Researcher: The target is a DUF4258 domain-containing protein: MELRFYLDSATGQPHIRNHGVDEEEVEDVLTNPGEDRPGRDGSRVAIGRTASGRYLKVVYVRDPKQDSVFVITAYELRGKPLLAYRRRQRRKHR

The starting minibinder is: GEGEFELSPEVKAEITRRLREAVEANKGKLSSLEQEKIGQKIAEEVLRKHGVVFDESMSSEKSEFALTRSYVFARREMMRFVAALAAQ

Co-folded model of the target and the binder:
């Protein structure tokens, strides 16, 4: 599975960098997500933990023609959204 | 929470129009990379025209949902037009 990233038109760098997230962290999450579900408009939403211990929400679409994933954005979960995710994980695994 | 980030009909119609024109101008012969770049460009241009800004000061969840919704809509419309042209 190849990852491709939405690029900031001004800098030519991945948009996720605006949120302090790098490509390796997104790859960590997408390789083994704790949650991966449909978004509302055909996107996918994955939530999981990076190798360094951060929790990210990743919004992406699949590209079946290229066997690849196009990552639109990602940002760290903290506080209430993180707690809600952890509660969902406990229910799913128990 | 995310229900209030719906695309307006005006934004959807503008995206659809620009994508149809782009696909027709290229006779549906767009690589996946070209489709991504065109979809990204059109989504950003239409959002900017309607007052949405994608800088660090606008890194709220609201701007991220607008970006995501617009790009995903643009991608779906792109695929629809390419498929329709191929069916002729």
């Amino acid at each position: 599975m190849e990852l491709r990233f939405y690029l900031d038109s001004a800098t030519g760098q991945p948009h996720i960098r605006n949120h302090g997230v790098d490509e390796e962290e997104v790859e960590d999450v997408l390789t083994n997500p704790g949650e991966d579900r449909p978004g509302r408009d055909g996107s996918r939403v994955a939530i999981g933990r990076t190798a360094s211990g951060r929790y990210l929400k990743v919004v992406y679409v699949r590209d079946p023609k290229q066997d690849s994933v196009f990552v639109i954005t990602a940002y760290e979960l903290r506080g209430k959204p993180l707690l809600a995710y952890r509660r969902r994980q406990r229910r799913k695994h128990r | 929470g995310e229900g209030e980030f719906e695309l307006s009909p005006e934004v959807k119609a503008e995206i659809t129009r620009r994508l149809r024109e782009a696909v027709e101008a290229n006779k549906g012969k767009l690589s996946s990379l070209e489709q991504e770049k065109i979809g990204q460009k059109i989504a950003e241009e239409v959002l900017r025209k309607h007052g949405v800004v994608f800088d660090e000061s606008m890194s709220s969840e609201k701007s991220e949902f607008a970006l995501t919704r617009s790009y995903v809509f643009a991608r779906r419309e792109m695929m629809r037009f390419v498929a329709a042209l191929a069916a002729q």

Modeller: All structures and outcomes here come from a structural model, so they are plausible predictions that no measurement has confirmed.

Researcher: What happens with Phe5Tyr/Glu6Asp/Leu67Lys/Val72Phe in the binder?

Modeller: Phe5 grazes target Arg40, which Glu6 salt-bridges. Leu67 rests against target Tyr6 and His15, and Val72 against target Asp41, Gly42 and Ser43. The candidate is strongly disfavored by the calculation and has no reliable placement. Burying lysine may contribute, but no swap is isolated.

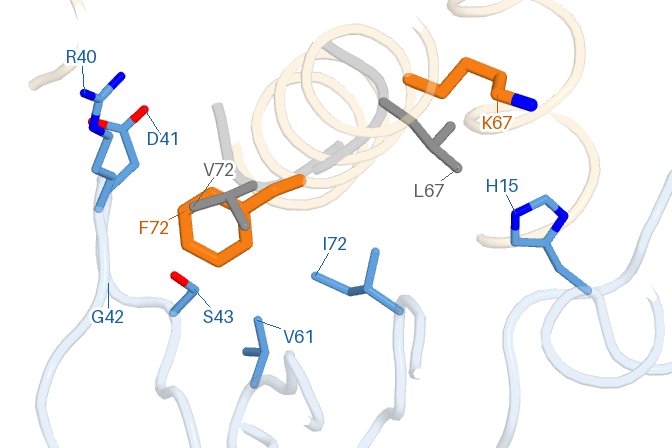
Val72Phe and Leu67Lys, with old side chains gray, new ones orange and target residues, including His15 and Asp41, blue. Each close-up shows one of several predicted models, with close polar atoms joined by dashes; a bond that most other predictions lack is treated as absent in the text.

Researcher: And Lys27Pro/Ser32Glu/Gln35Ala/Arg69Lys?

Modeller: Lys27 and Gln35 lack steady contacts, Ser32 brushes target Asp63 and Gln66, and Arg69 lies against target Arg40 while salt-bridging Asp41. This comes out behind in the prediction. Its docking is uncertain, leaving the cause open.

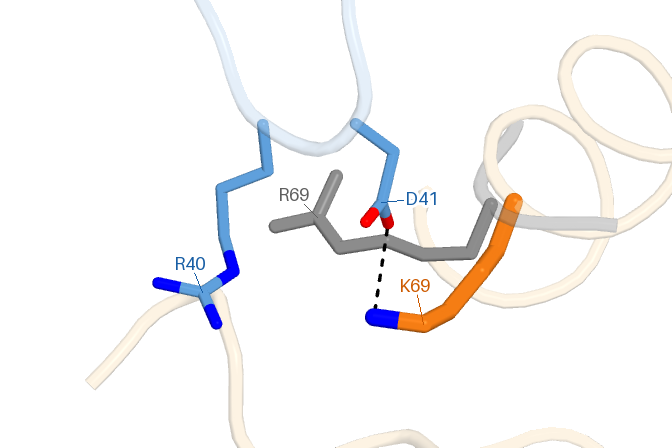
Arg69Lys beside target Arg40 and Asp41.

Researcher: What about Ser60Asp, in helix 3?

Modeller: Ser60 has no steady target partner, and the swap is predicted to be neutral. Aspartate finds no partner either, and the parent sequence stays.

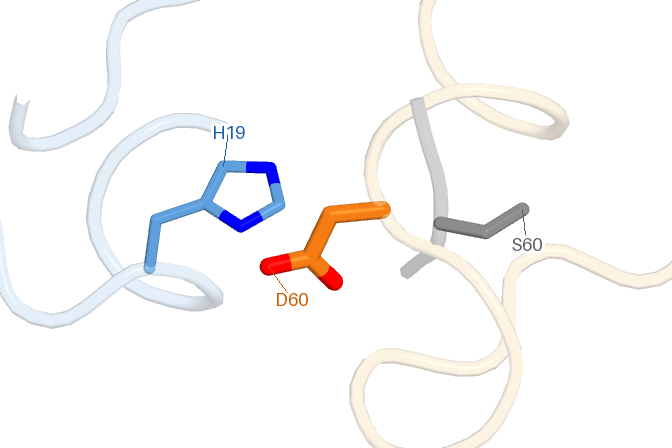
Ser60Asp near target His19.

Researcher: How does Gln40Leu fare, in helix 2?

Modeller: Gln40 leans on target Tyr6 and hydrogen-bonds to the backbone of target Leu7. The candidate underperforms in silico. No dependable complex emerges, perhaps because leucine cannot supply that bond.

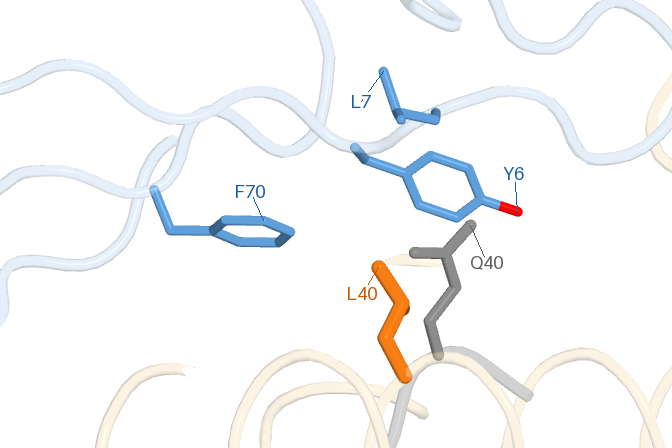
Gln40Leu with target Tyr6, Leu7 and Phe70.

Researcher: And Tyr71Asp?

Modeller: Tyr71, in helix 3, nestles against target Tyr6, Phe70 and Ile72. The predicted loss is large. The binder has no clear placement, probably because a small, charged side chain cannot cover this hydrophobic patch as a ring does.

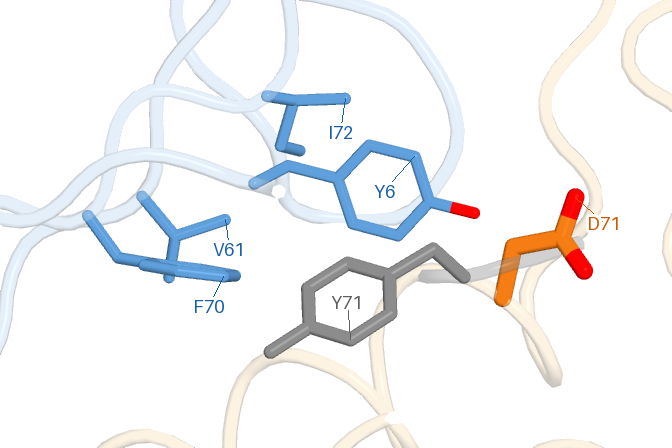
Tyr71Asp facing target Tyr6, Phe70 and Ile72.

Researcher: What of Glu2Trp/Gln40Ile/Ser59Tyr/Arg69Asp?

Modeller: Glu2 skims target Lys57, Ser59 has no steady contact, Gln40 holds target Tyr6 and Leu7, and Arg69 pairs with target Asp41. This falls far behind in the prediction, without a trustworthy pose. Aspartate may repel Asp41 and isoleucine lacks glutamine's amide, though their shares are unknown.

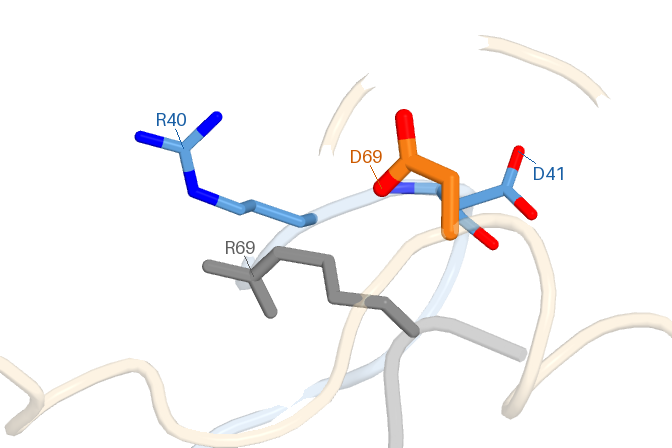
Arg69Asp beside target Arg40 and Asp41.

Researcher: What does Val72Met do?

Modeller: Val72 sits against target Asp41, Gly42 and Ser43. The swap brings a large predicted gain and enters the parent sequence. Methionine keeps those contacts and reaches target Val61, suggesting that a longer, flexible nonpolar chain fills the site better. The binder also shifts: Gln40 gains target Phe70 and a backbone hydrogen bond with Tyr6, while binder Glu64 loses its bonds to target His15 and His19.

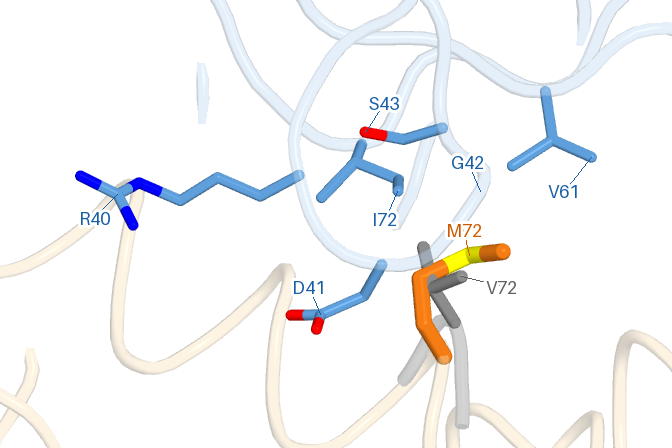
Val72Met among target Asp41, Gly42, Ser43 and Val61.

Researcher: On that parent sequence, what about Glu36Ile/Glu44Arg/Leu67Asn/Met72Arg?

Modeller: Glu36 salt-bridges target Arg4, Glu44 hydrogen-bonds to target Ser9 and His15, Leu67 covers target Tyr6, and Met72 reaches target Val61. The calculation strongly disfavors the candidate, and its position is unresolved. Removing a salt bridge and two nonpolar side chains together is a plausible cause.

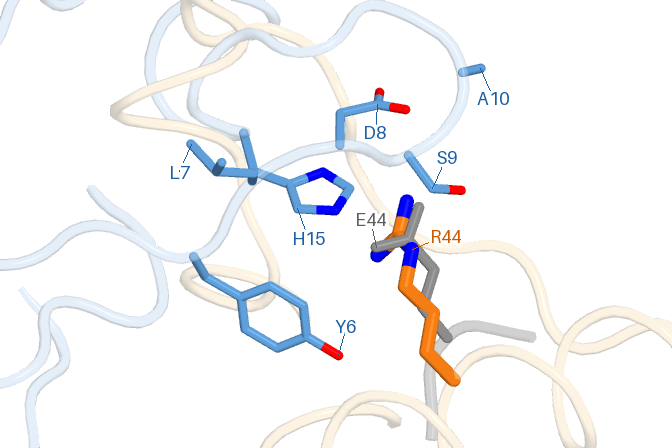
Glu44Arg, overlaid on the parent's pose, near target Tyr6, Asp8 and Ser9.

Researcher: And Gln40Leu/Phe54Lys/Ser63Thr/Arg69His?

Modeller: Gln40 bonds to target Tyr6 and Leu7, Phe54 touches target His15, Ser63 grazes target His19, and Arg69 salt-bridges target Asp41. This underperforms badly in silico. In a shifted pose, Leu40 packs without those bonds, Lys54 and Thr63 lack steady contacts, and His69 only hydrogen-bonds to Asp41. These losses may add up.

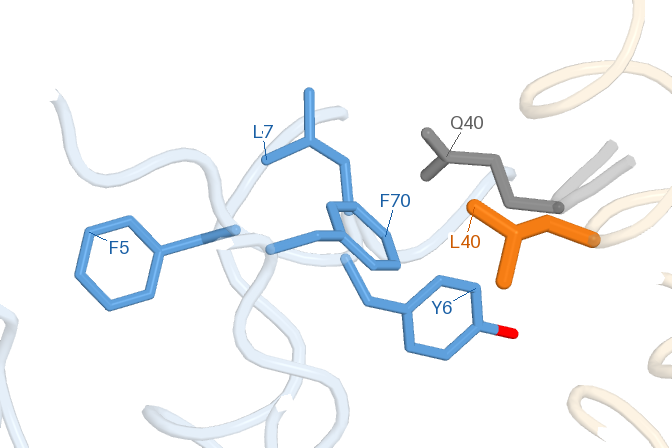
Gln40Leu against target Tyr6, Leu7 and Phe70.

Researcher: How about Glu44Asn?

Modeller: Glu44 packs against target Tyr6 and bonds to Ser9 and His15, but lies near the target's negative Asp8. The prediction is essentially unchanged, so the swap is not kept. Asparagine only brushes target Tyr6, Leu7 and Ser9; relief from repulsion may offset the lost bonds.

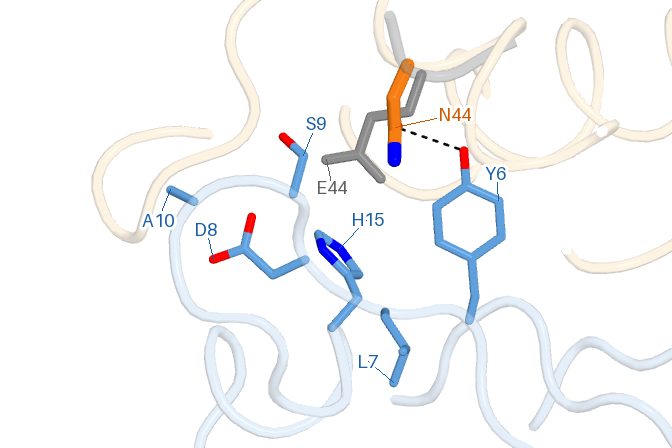
Glu44Asn alongside target Tyr6, Asp8 and Ser9.

Researcher: What comes of Glu44Ile/Phe54Arg/Glu61Leu/Leu67Lys?

Modeller: Glu44, Phe54 and Leu67 all contact target His15, and Glu61 meets target Tyr75. The set is predicted to be highly deleterious. No credible arrangement emerges, possibly because two positive charges replace nonpolar packing around His15.

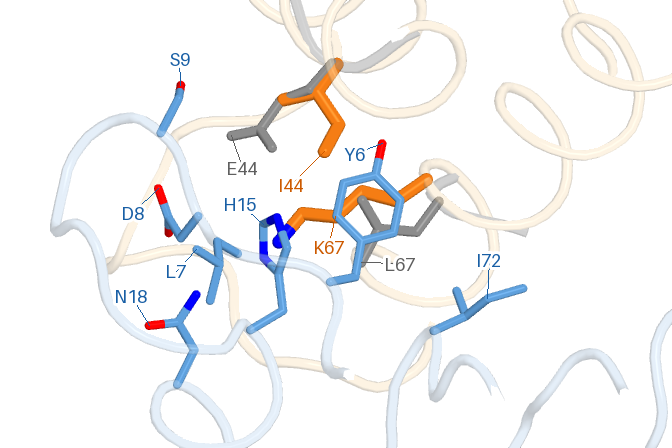
Glu44Ile and Leu67Lys, overlaid on the parent's pose, near target Tyr6 and His15.

Researcher: And Phe54His alone?

Modeller: Phe54 reaches from a binder loop to target His15. The swap comes out far behind in the prediction. Histidine makes no lasting contact, and binder Phe65 loses target Arg40. The larger, more hydrophobic ring may help seat the loop.

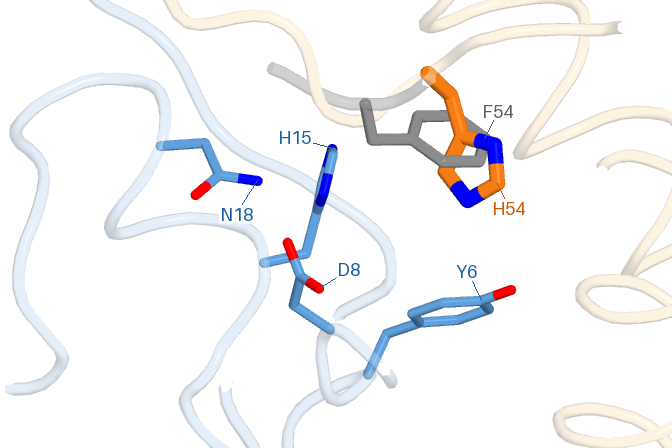
Phe54His near target His15 and Asn18.

Researcher: What about Thr68Leu?

Modeller: Thr68 lightly touches target Arg40, Ser43, Val59 and Ile72. The result is a large predicted loss. Leucine packs against Val59 and Ile72, but binder Gln40 loses target Phe70 and its backbone bond with Tyr6, and binder Arg48 loses its salt bridge to target Asp8. Extra bulk on helix 3 may unseat helix 2.

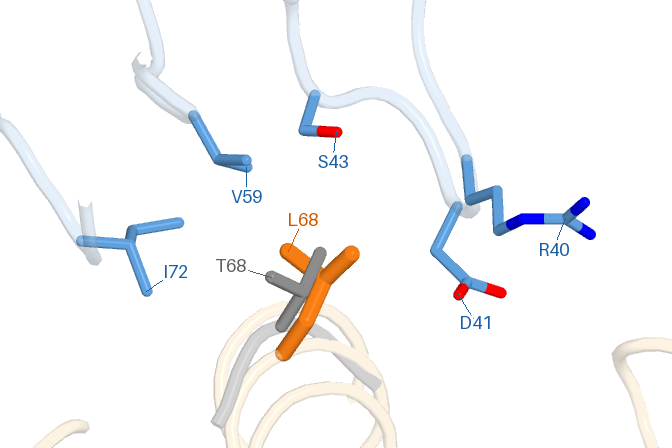
Thr68Leu facing target Val59 and Ile72.

Researcher: And Gln40Glu?

Modeller: Gln40 lies against target Tyr6 and Phe70 and bonds to the Leu7 backbone. This is heavily disfavored by the calculation. Glutamate gains a salt bridge to target Arg4, but sits near target Asp63 and loses the bonds to Tyr6 and Leu7. The site probably needs the amide's hydrogen-bond donor, which a carboxylate lacks.

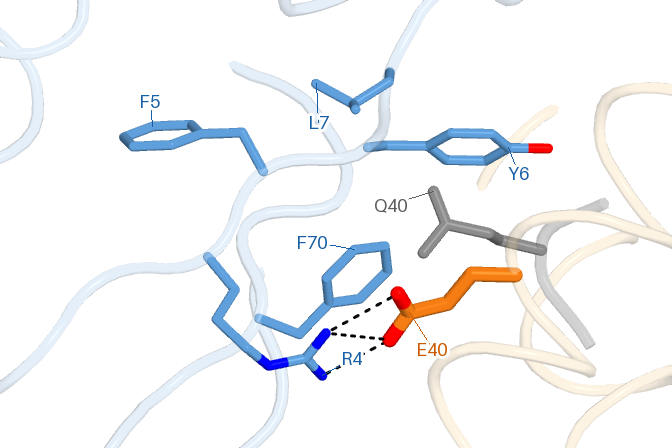
Gln40Glu with target Arg4, Tyr6 and Leu7.

Researcher: How does Gln40Met/Ser60Leu/Thr68Val/Met72His fare?

Modeller: Gln40 bonds to target Leu7, Ser60 now bonds to target His19, Thr68 skims target Val59, and Met72 reaches target Val61. The candidate underperforms in silico. Met40 and Leu60 pack without those bonds, Val68 meets target Arg40, Asp41 and Ile72, and His72 bonds to the Asp41 backbone but misses Val61. The new contacts apparently fail to compensate.

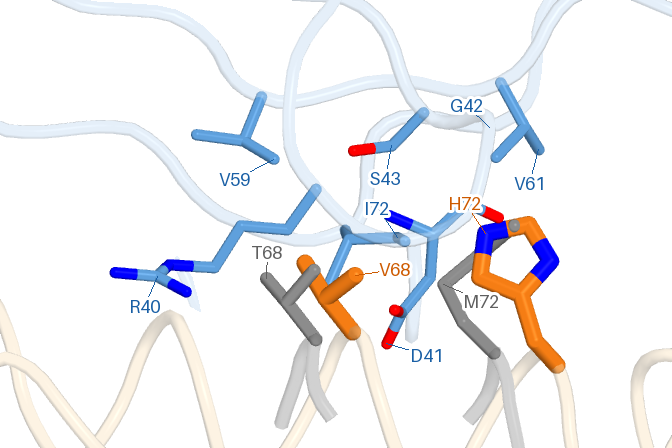
Met72His and Thr68Val near target Asp41, Val61 and Ile72.

Researcher: What of Ala43Leu/Glu44Asn/Ser60Asp/Lys62Ala?

Modeller: Ala43 grazes target Tyr6, Glu44 bonds to target Ser9 and His15, Ser60 contacts target His19 and Tyr75, and Lys62 has no steady partner. This comes out ahead in the prediction, and all four swaps join the parent sequence. Leu43 packs against Tyr6, Asn44 hydrogen-bonds to target Tyr6 and the Leu7 backbone, Asp60 keeps serine's partners, and Ala62 stays clear. Glu44Asn alone is neutral, as is Ser60Asp in the starting design, so fuller packing around Tyr6 may matter, but no swap can take sole credit.

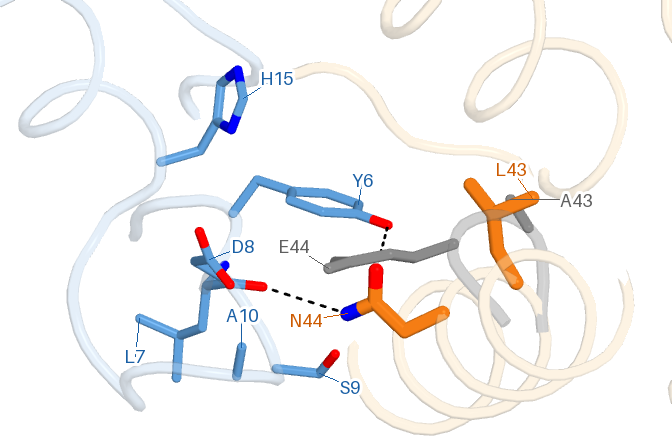
Glu44Asn and Ala43Leu around target Tyr6, Leu7 and Ser9.

Researcher: And Arg76Lys?

Modeller: Arg76 hydrogen-bonds to the backbone of target Asp41. The calculation has no real preference, so arginine stays. Lysine makes the same bond, which likely explains the tie.

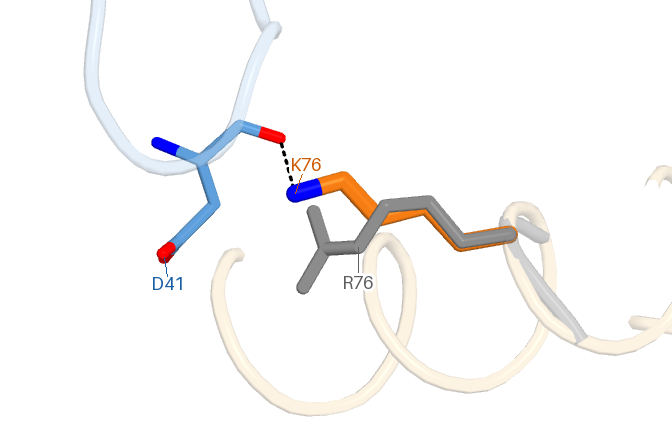
Arg76Lys beside target Asp41.

Researcher: What about Asp60Ile/Leu67Trp/Thr68Lys/Arg75Ile?

Modeller: Asp60 bonds to target His19, Leu67 contacts target Tyr6, His15 and Ile72, Thr68 meets target Val59, and Arg75 brushes target Val61 and Arg62. A large predicted loss follows, with no convincing placement. Crowding by tryptophan and lysine is one possible reason.

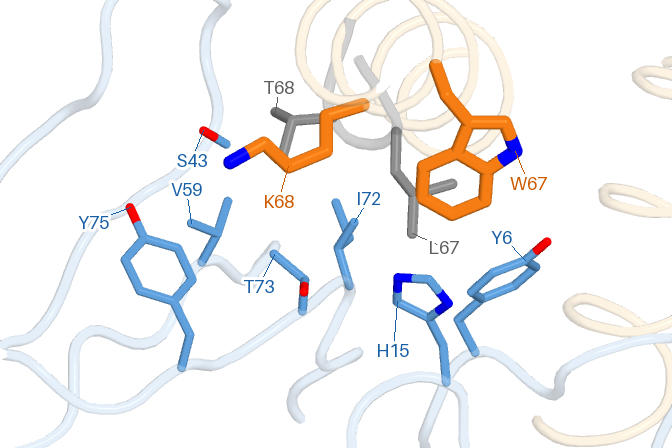
Thr68Lys and Leu67Trp facing target Tyr6, His15, Val59 and Ile72.

Researcher: Which design is best overall?

Modeller: The one carrying Ala43Leu/Glu44Asn/Ser60Asp/Lys62Ala/Val72Met far outperforms the start in silico, with a confidently modelled interface: GEGEFELSPEVKAEITRRLREAVEANKGKLSSLEQEKIGQKILNEVLRKHGVVFDESMSDEASEFALTRSYMFARREMMRFVAALAAQ

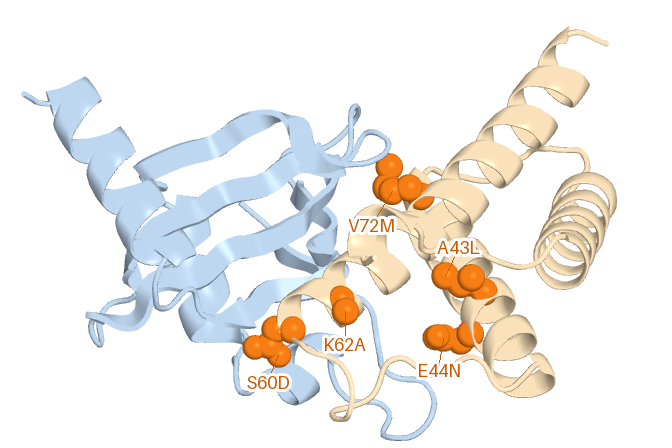
The final complex, with the target pale blue, the binder pale orange and side chains that differ from the start as orange spheres.

Researcher: What does this target want from a binder?

Modeller: The predictions favor nonpolar cover for target Tyr6, Phe70 and Ile72, centred on the binder's aromatic Tyr71 with Leu43 and Leu67 alongside. They also favor a flexible methionine at binder position 72 to reach target Val61, glutamine at 40 to bond with the target backbone, and compact threonine at 68. Around these, binder Glu36 and Arg69 pair with target Arg4 and Asp41, binder Asn44 adds hydrogen bonds, and position 76 accepts arginine or lysine.

They argue against aspartate at 71, leucine's bulk at 68, losing the amide at 40 and histidine at 54, although Phe54 no longer packs against target His15 in the final design. Polar residues at 67 also look risky, but appear only alongside other swaps.